Mutations in a nanobody designed against a cyanobacterial cupin

The target is a cupin from Cyanophyceae: MFNNSNNPQASILYRHGDVLIRHIASLPVGAQKRLGATLAHGEITGHSHRIQQSHAVQLWVHGSDLFLEVKEPNATLVHEEHRAIELPQGLYHVWRQREYRPDAYVEVVD

The starting nanobody, numbered sequentially along the chain rather than by an antibody scheme: QVQLVESGGGLVQPGRSLRLSCAASGYTISYLTLAWYRQAPGKQRELVASIFIDGDTYYADSVKGRFTISRDNGKNTVYLQMNSLKPEDTAVYYCNVNNSEYWGQGTQVTVSS

Structure prediction before any mutation:
């Protein structure tokens, strides 16, 4: 994967369906190891966003936040319905993009 | 921001040793995934060795058995012990938080007879 060497930013956003992943410098104090390599499950299909090389990563949790540590030069993020993404070695914050239903809500701004 | 300062480079003969240091400020190194990279003239920067939050390590095949990465939390410093140096190890060595955002100036290592 080529990076722009003129502006190497840790703000690169990886998107895999509704799973979002961004480099971070530091793990939060008190984060705990979580077993496995699955980042997110589909509630209906049983499909999942997961790291193919499960031994290449360590997941961490802190409160409701999920973090991914890639320990090999590269890890492959896979899902049955999405193209694979290659993640370089490093530490990442992982979250889900939330969708809302626009049918019944009016947001009131005071 | 993580600020990383590399030091310990120099000119050495093949077969000799050097110890590189990476001093960090702004963050506690025990919560970072840190790596050494190197770049020879005209080549892309390559991963050399990494130390992970839980203390696990990674080494590129070209340096396994010769280089050792370590961490001293009390000094907030990561080290790269480089033994049995070869001319092919000649490069500028960089320490990074394993995400490419914050690069130091690097330290030159030259292995030449």
């Amino acid at each position: 994967m080529f990076n722009n060497s003129n502006n190497p930013q840790a703000s690169i956003l990886y998107r895999h369906g509704d799973v979002l992943i961004r480099h971070i410098a530091s793990l939060p104090v008190g984060a705990q190891k979580r077993l496995g390599a699955t980042l997110a499950h589909g509630e209906i299909t049983g499909h999942s966003h997961r790291i193919q090389q499960s031994h290449a990563v360590q997941l961490w949790v802190h409160g409701s936040d999920l973090f991914l540590e890639v320990k090999e030069p590269n890890a492959t993020l896979v899902h049955e319905e999405h193209r694979a993404i290659e993640l370089p070695q490093g530490l990442y914050h992982v979250w889900r993009q939330r969708e809302y239903r626009p049918d019944a809500y009016v947001e009131v701004v005071d | 921001q993580v600020q990383l300062v590399e030091s310990g480079g120099g000119l050495v003969q093949p077969g000799r040793s050097l110890r590189l240091s990476c001093a960090a400020s702004g963050y506690t190194i025990s919560y970072l995934t840190l790596a050494w990279y190197r770049q020879a003239p005209g080549k892309q920067r390559e991963l050399v060795a990494s130390i992970f939050i839980d203390g696990d390590t990674y080494y590129a095949d070209s340096v396994k058995g010769r280089f050792t990465i370590s961490r001293d939390n009390g000094k907030n410093t990561v080290y790269l012990q480089m033994n049995s140096l070869k001319p092919e190890d000649t490069a500028v060595y960089y320490c990074n938080v394993n995400n490419s955002e914050y690069w130091g100036q690097g330290t030159q290592v030259t292995v030449s007879s």

All structures and binding outcomes described here are computed predictions, and none has been measured experimentally.

(1) Asn99Phe, in the binder's CDR3, is computed to be strongly unfavorable. The original asparagine only grazes the target's His23, and with phenylalanine in its place the binder cannot be positioned reliably. So light a contact does not account for so large an effect, although an aromatic ring may be hard to accommodate with the rest of the binder unchanged. The starting design remains the running best.

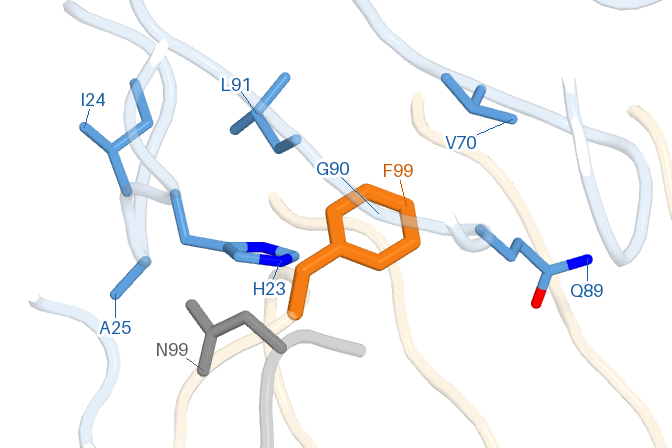
Asn99Phe overlaid on the earlier pose near the target's His23, Gln89 and Leu91, with the old side chain in gray, the new one in orange and target residues in blue. Here and below, any dashes link polar atoms that lie close in one sampled model; only those that persist from model to model count as bonds in the text.

(2) For Thr33Val, in CDR1, the predicted effect is negative. Threonine hydrogen-bonds to Glu69 on a target strand, whereas valine, similar in shape but lacking the hydroxyl, merely rests against it. Binder Asp54 now sits close to the same glutamate, bringing like charges together, and binder Asp56 leans on the target's Lys71. Binder Leu47 and Ile53 lose contact with the target's Pro73 and Leu91, respectively. A plausible cost is that Glu69 loses a polar partner and receives no replacement. The mutation is not kept.

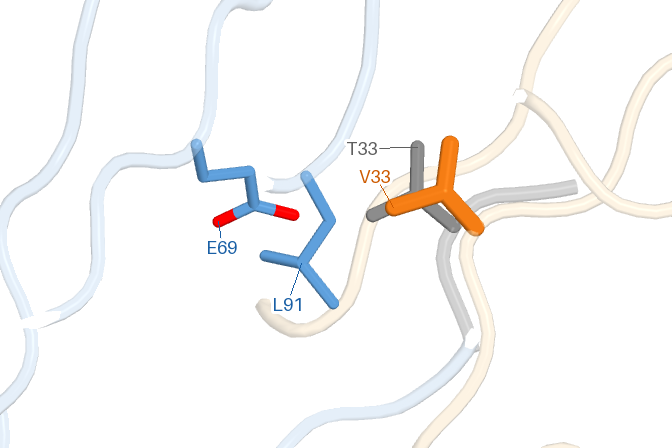
Thr33Val beside the target's Glu69 and Leu91.

(3) Tyr31Lys, also in CDR1, has a strongly negative predicted effect. Tyr31 forms a main-chain hydrogen bond with the target's Leu27 and lies against Val29 in the same target loop; the mutant has no dependable binding mode. Lysine could make the same main-chain bond, so the likelier problem is the exchange of a broad ring for a flexible, charged side chain beside nonpolar residues. Tyrosine stays.

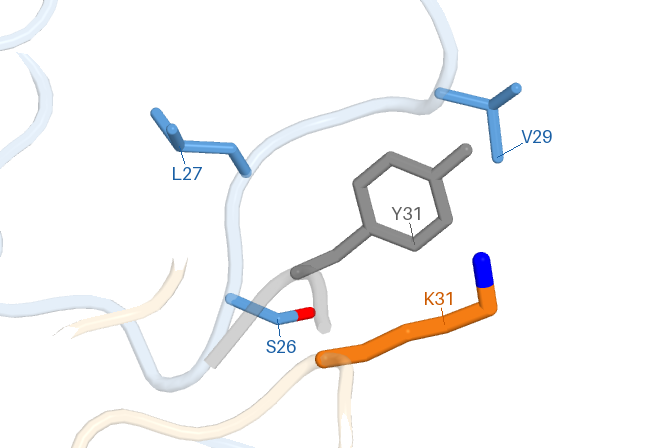
Tyr31Lys with the target's Ser26, Leu27 and Val29.

(4) Together, Tyr31Phe, Leu32Tyr, Phe52Ile and Asp54Glu are computed to be highly unfavorable. In the running best, binder Tyr31 and Leu32 meet the target loop from Ser26 to Val29. In CDR2, Phe52 covers the target's Glu69, Lys71 and Gln89, while Asp54 forms salt bridges with the target's Lys33 and Lys71. The mutations preserve broad chemical character but alter size or shape in both binder loops, and the predicted complex becomes uncertain. No single mutation can be blamed, and all are discarded.

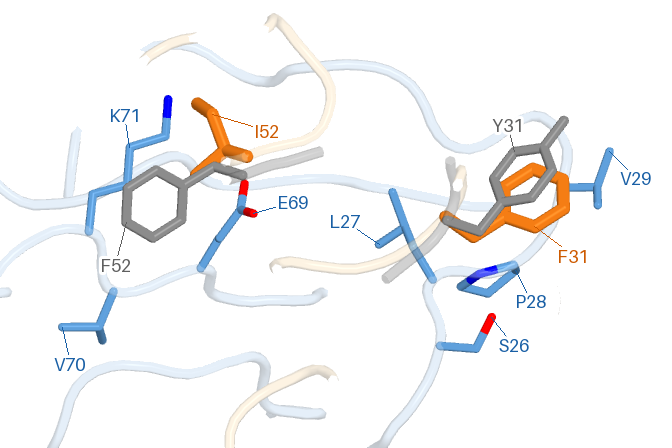
Phe52Ile and Tyr31Phe overlaid on the earlier pose, with the target's Leu27, Val29, Glu69 and Lys71.

(5) The predicted effect of Thr33His, Phe52Leu, Asp56Glu and Ser100Ile in combination is strongly negative. These mutations replace the binder's hydroxyl partner for target Glu69, the ring lying across target Glu69, Lys71 and Gln89, and an aspartate that pairs with target Lys71. Binder Ser100, in CDR3, has no persistent contact to lose. No trustworthy complex emerges, perhaps because so much changes around one target patch, and the running best is unchanged.

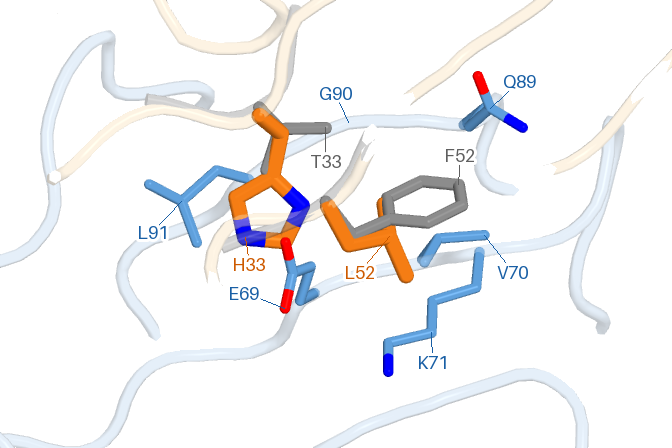
Phe52Leu and Thr33His overlaid on the earlier pose, near the target's Glu69, Lys71 and Gln89.

(6) Asn99Tyr is computed to be very unfavorable. As with phenylalanine, the slight contact with the target's His23 gives way to a complex that cannot be modelled with confidence. Adding a hydroxyl to the ring does not rescue an aromatic residue in this version of CDR3, and the mutation is dropped.

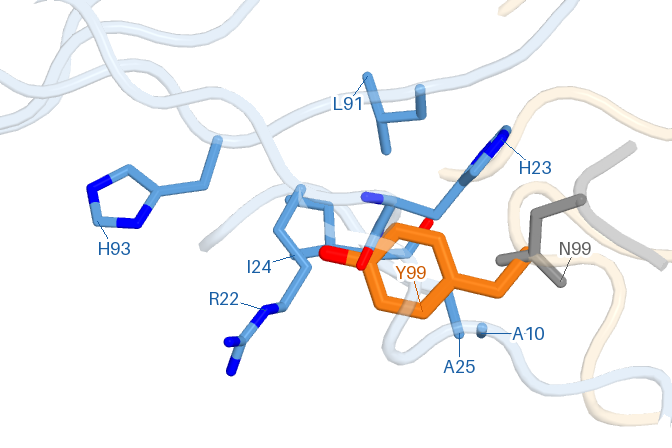
Asn99Tyr overlaid on the earlier pose, near the target's His23, Ile24, Ala25 and Leu91.

(7) Ser50His, in CDR2, gives a large negative predicted effect. Serine hydrogen-bonds to Gln89 in a target loop, and the mutant finds no well-defined position on the target. Histidine can also form hydrogen bonds, but its ring is much larger and holds its polar atoms farther from the backbone. This suggests that the site suits a short polar side chain. Serine is retained.

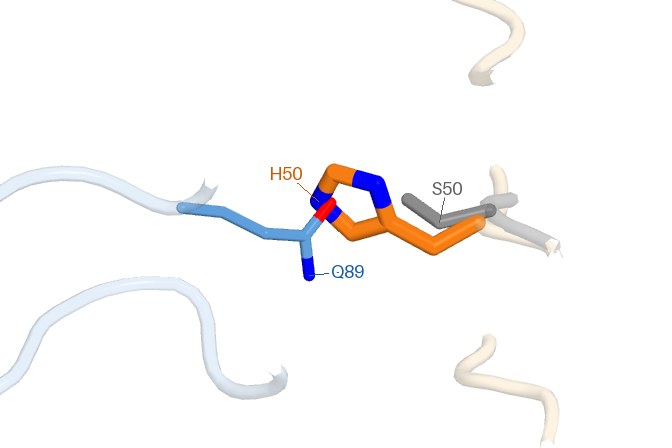
Ser50His overlaid on the earlier pose, next to the target's Gln89.

(8) On its own, Phe52Leu is computed to be strongly unfavorable. The binder's phenylalanine spans the target's Glu69, Lys71 and Gln89, whose side chains offer nonpolar carbon beneath their polar tips. With leucine, the binding mode is no longer predicted reliably. Hydrophobicity alone thus appears insufficient, and the breadth and flatness of the ring probably matter. This mutation could by itself account for the result of mutant 5. It is not carried forward.

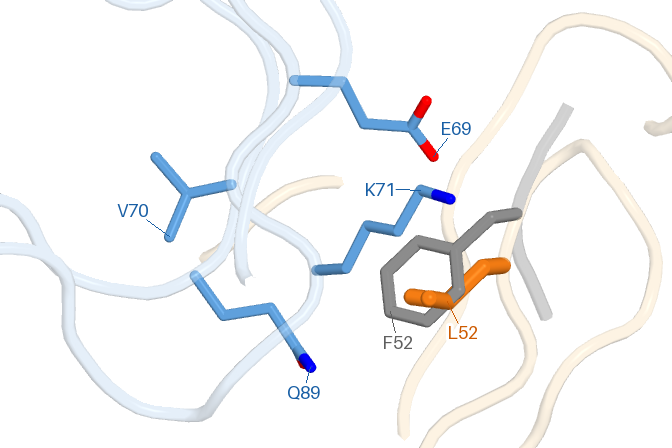
Phe52Leu with the target's Glu69, Val70, Lys71 and Gln89.

(9) Leu32Asn, Asp54Glu, Ser100Gly and Glu101Arg together have a markedly negative predicted effect. Before mutation, binder Leu32 rests on the target's Ser26 and binder Asp54 pairs with the target's Lys33 and Lys71. In CDR3, Ser100 makes no lasting contact and Glu101 just brushes the target's Pro8. The mutant cannot be placed with any assurance. Making position 32 polar or lengthening the acid at position 54 might disturb the fit, but neither is isolated here. The set is rejected.

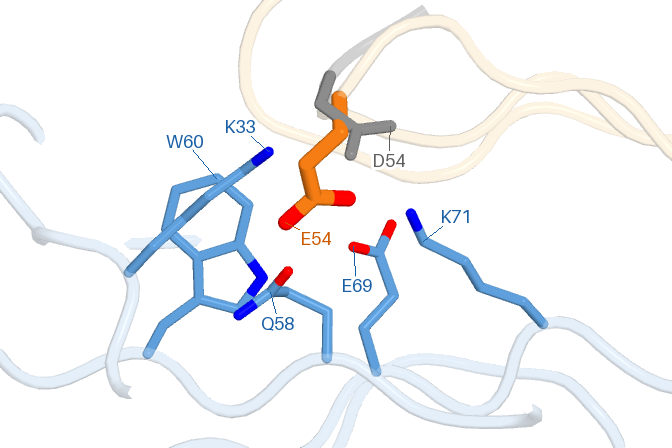
Asp54Glu overlaid on the earlier pose, among the target's Lys33, Trp60, Glu69 and Lys71.

(10) The combination of Tyr31Trp, Phe52Thr, Ile53Val and Val97Ile is computed to be highly unfavorable. Besides the rings at binder positions 31 and 52, it alters Ile53, which nestles among the target's Leu27, Trp60, Glu69 and Leu91 and hydrogen-bonds to Glu69 through its backbone. It also enlarges binder Val97, which touches the target's Ala25. The resulting complex is poorly defined. Given mutant 8, loss of the Phe52 ring is a plausible cause, though the other mutations may contribute. None is kept.

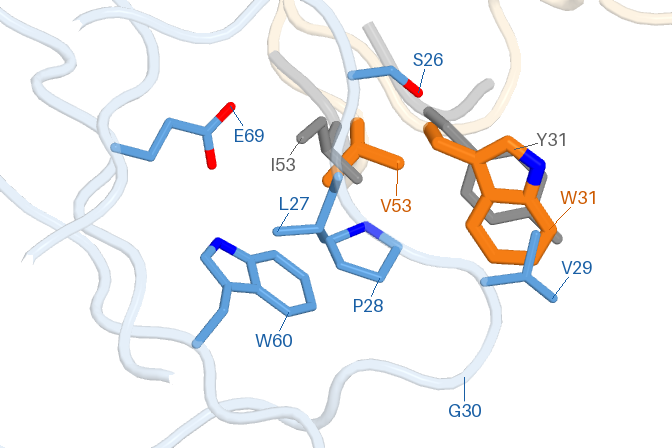
Tyr31Trp and Ile53Val overlaid on the earlier pose, with the target's Leu27, Val29, Trp60 and Glu69.

(11) For Asn99Ser, the predicted effect is strongly negative. Serine is small and polar, yet it too leaves the binder without a reliable placement, so bulk cannot be the whole explanation at this position. The asparagine's marginal contact with the target's His23 does not explain the sensitivity, which may instead reflect the conformation of CDR3. The starting design is still the running best.

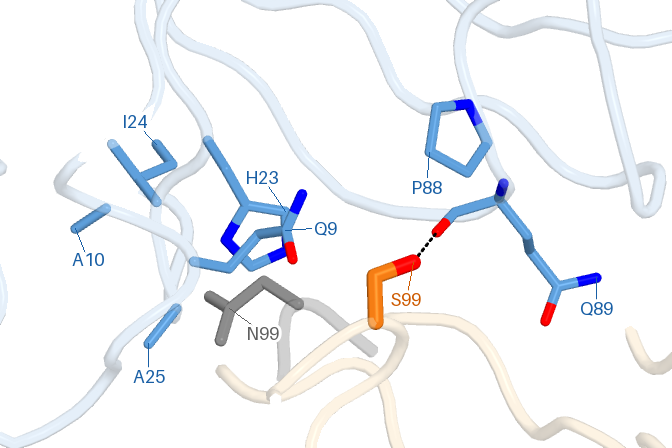
Asn99Ser near the target's Ala10, His23, Pro88 and Gln89.

(12) Leu32Met, in CDR1, is computed to be favorable. Leucine contacts the target's Ser26, while methionine reaches both Ser26 and the neighboring Ala25. Its unbranched, flexible side chain stays nonpolar and presumably follows the surface of this target loop more closely. The mutant becomes the running best.

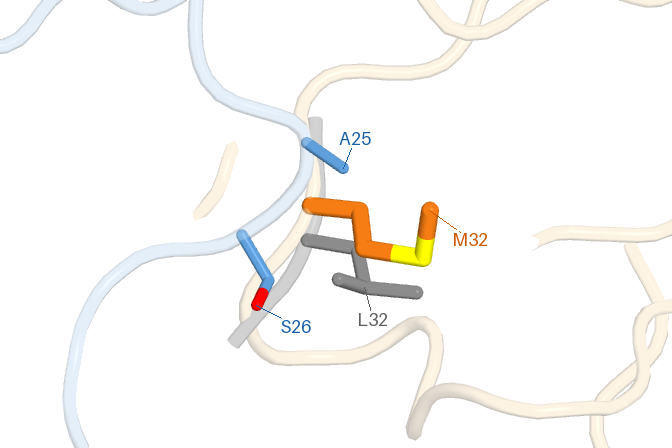
Leu32Met against the target's Ala25 and Ser26.

(13) Ser30Arg, Met32Leu, Asn98Arg and Glu101Gly, made together, have a negative predicted effect. Binder position 30 has no persistent contact either way, and the return to leucine gives up the target's Ala25. In the running best, Asn98 of CDR3 hydrogen-bonds to the target's His23 through the backbone and to Gln89, and lies against Gln89 and Gly90; arginine keeps only a bond to Gln89. Binder position 101 trades a faint contact with target Ala10 for one with Asn6. The binder also shifts, its Tyr27 and Tyr31 gaining hydrogen bonds to the target backbone at Leu27 and Gly30. Meanwhile, binder Thr33 and Ser50 lose their bonds to target Glu69 and Gln89, and binder Phe52 leaves Glu69 as the like-charged Asp54 approaches it. These losses seem to outweigh the gains, and the Leu32Met design remains the running best.

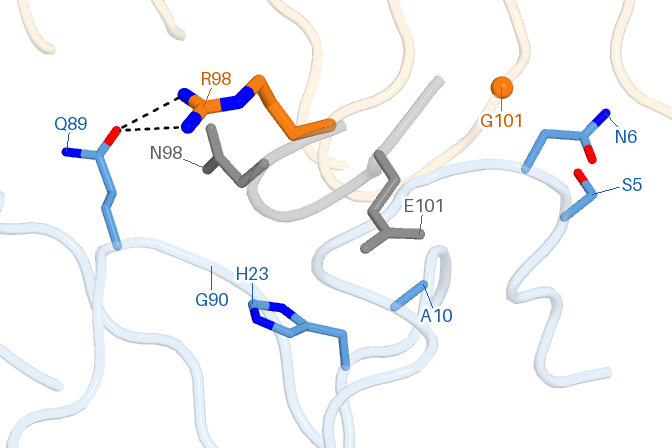
Asn98Arg and Glu101Gly with the target's Asn6, Ala10, His23, Gln89 and Gly90.

(14) Phe52Glu, Asn98Leu, Asn99Trp and Glu101Asn are jointly computed to be very unfavorable. The binder's Phe52 ring gives way to an acid beside the target's Glu69, and leucine cannot make side-chain hydrogen bonds as Asn98 can. Binder Asn99, which in this running best contacts the target's His23 and hydrogen-bonds to Tyr92, becomes far bulkier, while Glu101 has only its faint contact with target Ala10 to lose. No credible complex is obtained. The change at position 52 may be enough to explain this, and all the mutations are set aside.

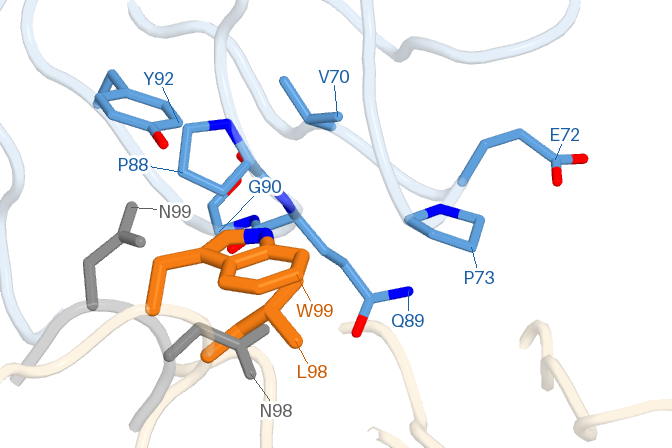
Asn99Trp and Asn98Leu overlaid on the earlier pose, near the target's Pro88, Gln89, Gly90 and Tyr92.

(15) Taken alone, Glu101Gly has a positive predicted effect. The glutamate only skims Ala10 in a target helix, and glycine makes no steady contact. Nearby, binder Asn98 exchanges its backbone hydrogen bond with the target's His23 for a packing contact. These changes do not clearly explain the gain; removing a charge or allowing CDR3 more backbone freedom may help. The result suggests that this mutation was not the liability in mutant 13. Gly101 joins Met32 in the running best.

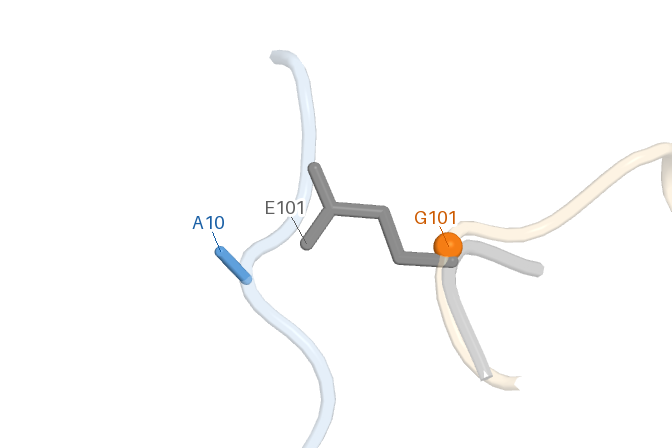
Glu101Gly near the target's Ala10.

(16) Thr33Val, Ile53Thr, Asn98Arg and Asn99Phe in combination are computed to be favorable. Binder Val33 gives up the hydrogen bond to target Glu69 but rests against Glu69, Gly90 and Leu91. Binder Thr53 keeps the backbone bond to Glu69 and adds another hydrogen bond to it, plausibly supplying the polar partner missing in mutant 2. It still touches the target's Leu27 and Leu91, while binder Asp54 takes over the contact with Trp60, at the price of lying near the like-charged Glu69. Binder Asp56 settles against target Lys71, and binder Tyr31 loses its packing against Leu27. In CDR3, Arg98 leaves the target's His23 and bonds to the backbone of Gln89. Where Asn99 only grazed the target's Pro88 and Gln89, Phe99 lies against His23 and the stretch from Pro88 to Tyr92, and its backbone bonds to target Asn7. Thr33Val and Asn99Phe were each unfavorable alone, so their value appears to depend on the surrounding sequence, and no single mutation can take the credit. All are kept.

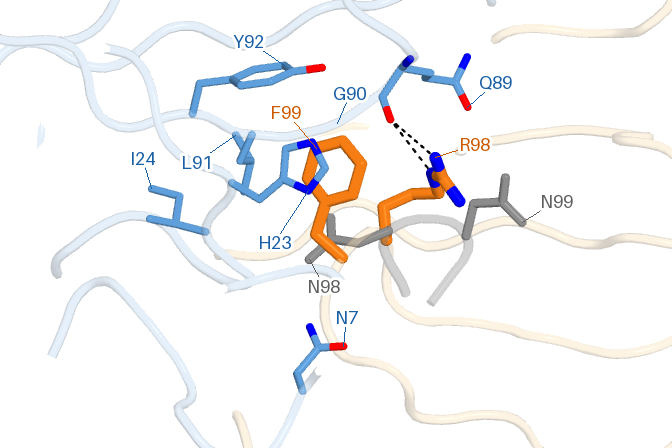
Asn99Phe and Asn98Arg, with the previous binder overlaid on the new pose, near the target's Asn7, His23, Gln89, Leu91 and Tyr92.

Mutant 16 is the best design overall, carrying Leu32Met, Thr33Val, Ile53Thr, Asn98Arg, Asn99Phe and Glu101Gly. Its interface is modelled with confidence, and it is predicted to be far better than the starting design.

Final sequence: QVQLVESGGGLVQPGRSLRLSCAASGYTISYMVLAWYRQAPGKQRELVASIFTDGDTYYADSVKGRFTISRDNGKNTVYLQMNSLKPEDTAVYYCNVRFSGYWGQGTQVTVSS

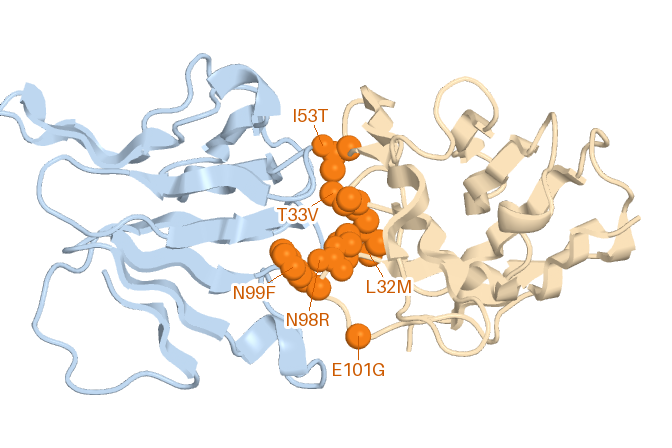
The whole final complex, with the target in pale blue, the binder in pale orange and the side chains that differ from the start as orange spheres.

The predictions favor a binder that surrounds the target's Glu69, Lys71 and Gln89 with a broad ring at position 52, a small hydrogen-bonding residue at 50, and a hydroxyl for Glu69, supplied from position 33 or 53. Aspartates at binder positions 54 and 56 complement the target's Lys33 and Lys71 throughout the best designs, although neither is tested alone. Along the target loop from Ala25 to Val29, the predictions favor tyrosine at binder position 31 and flexible, nonpolar methionine at 32. In CDR3 they favor glycine at 101 and, in the final combination with Val33, Thr53 and Arg98, phenylalanine at 99 against the target's His23 and Pro88 to Tyr92. There, the backbone of binder residues 99 to 101 bonds to target Asn7, and binder Tyr102 bonds to target Asn4. The predictions argue against losing the ring at 52, placing lysine at 31 or histidine at 50, removing the hydroxyl partner of Glu69 without a replacement, and changing position 99 alone in the starting sequence.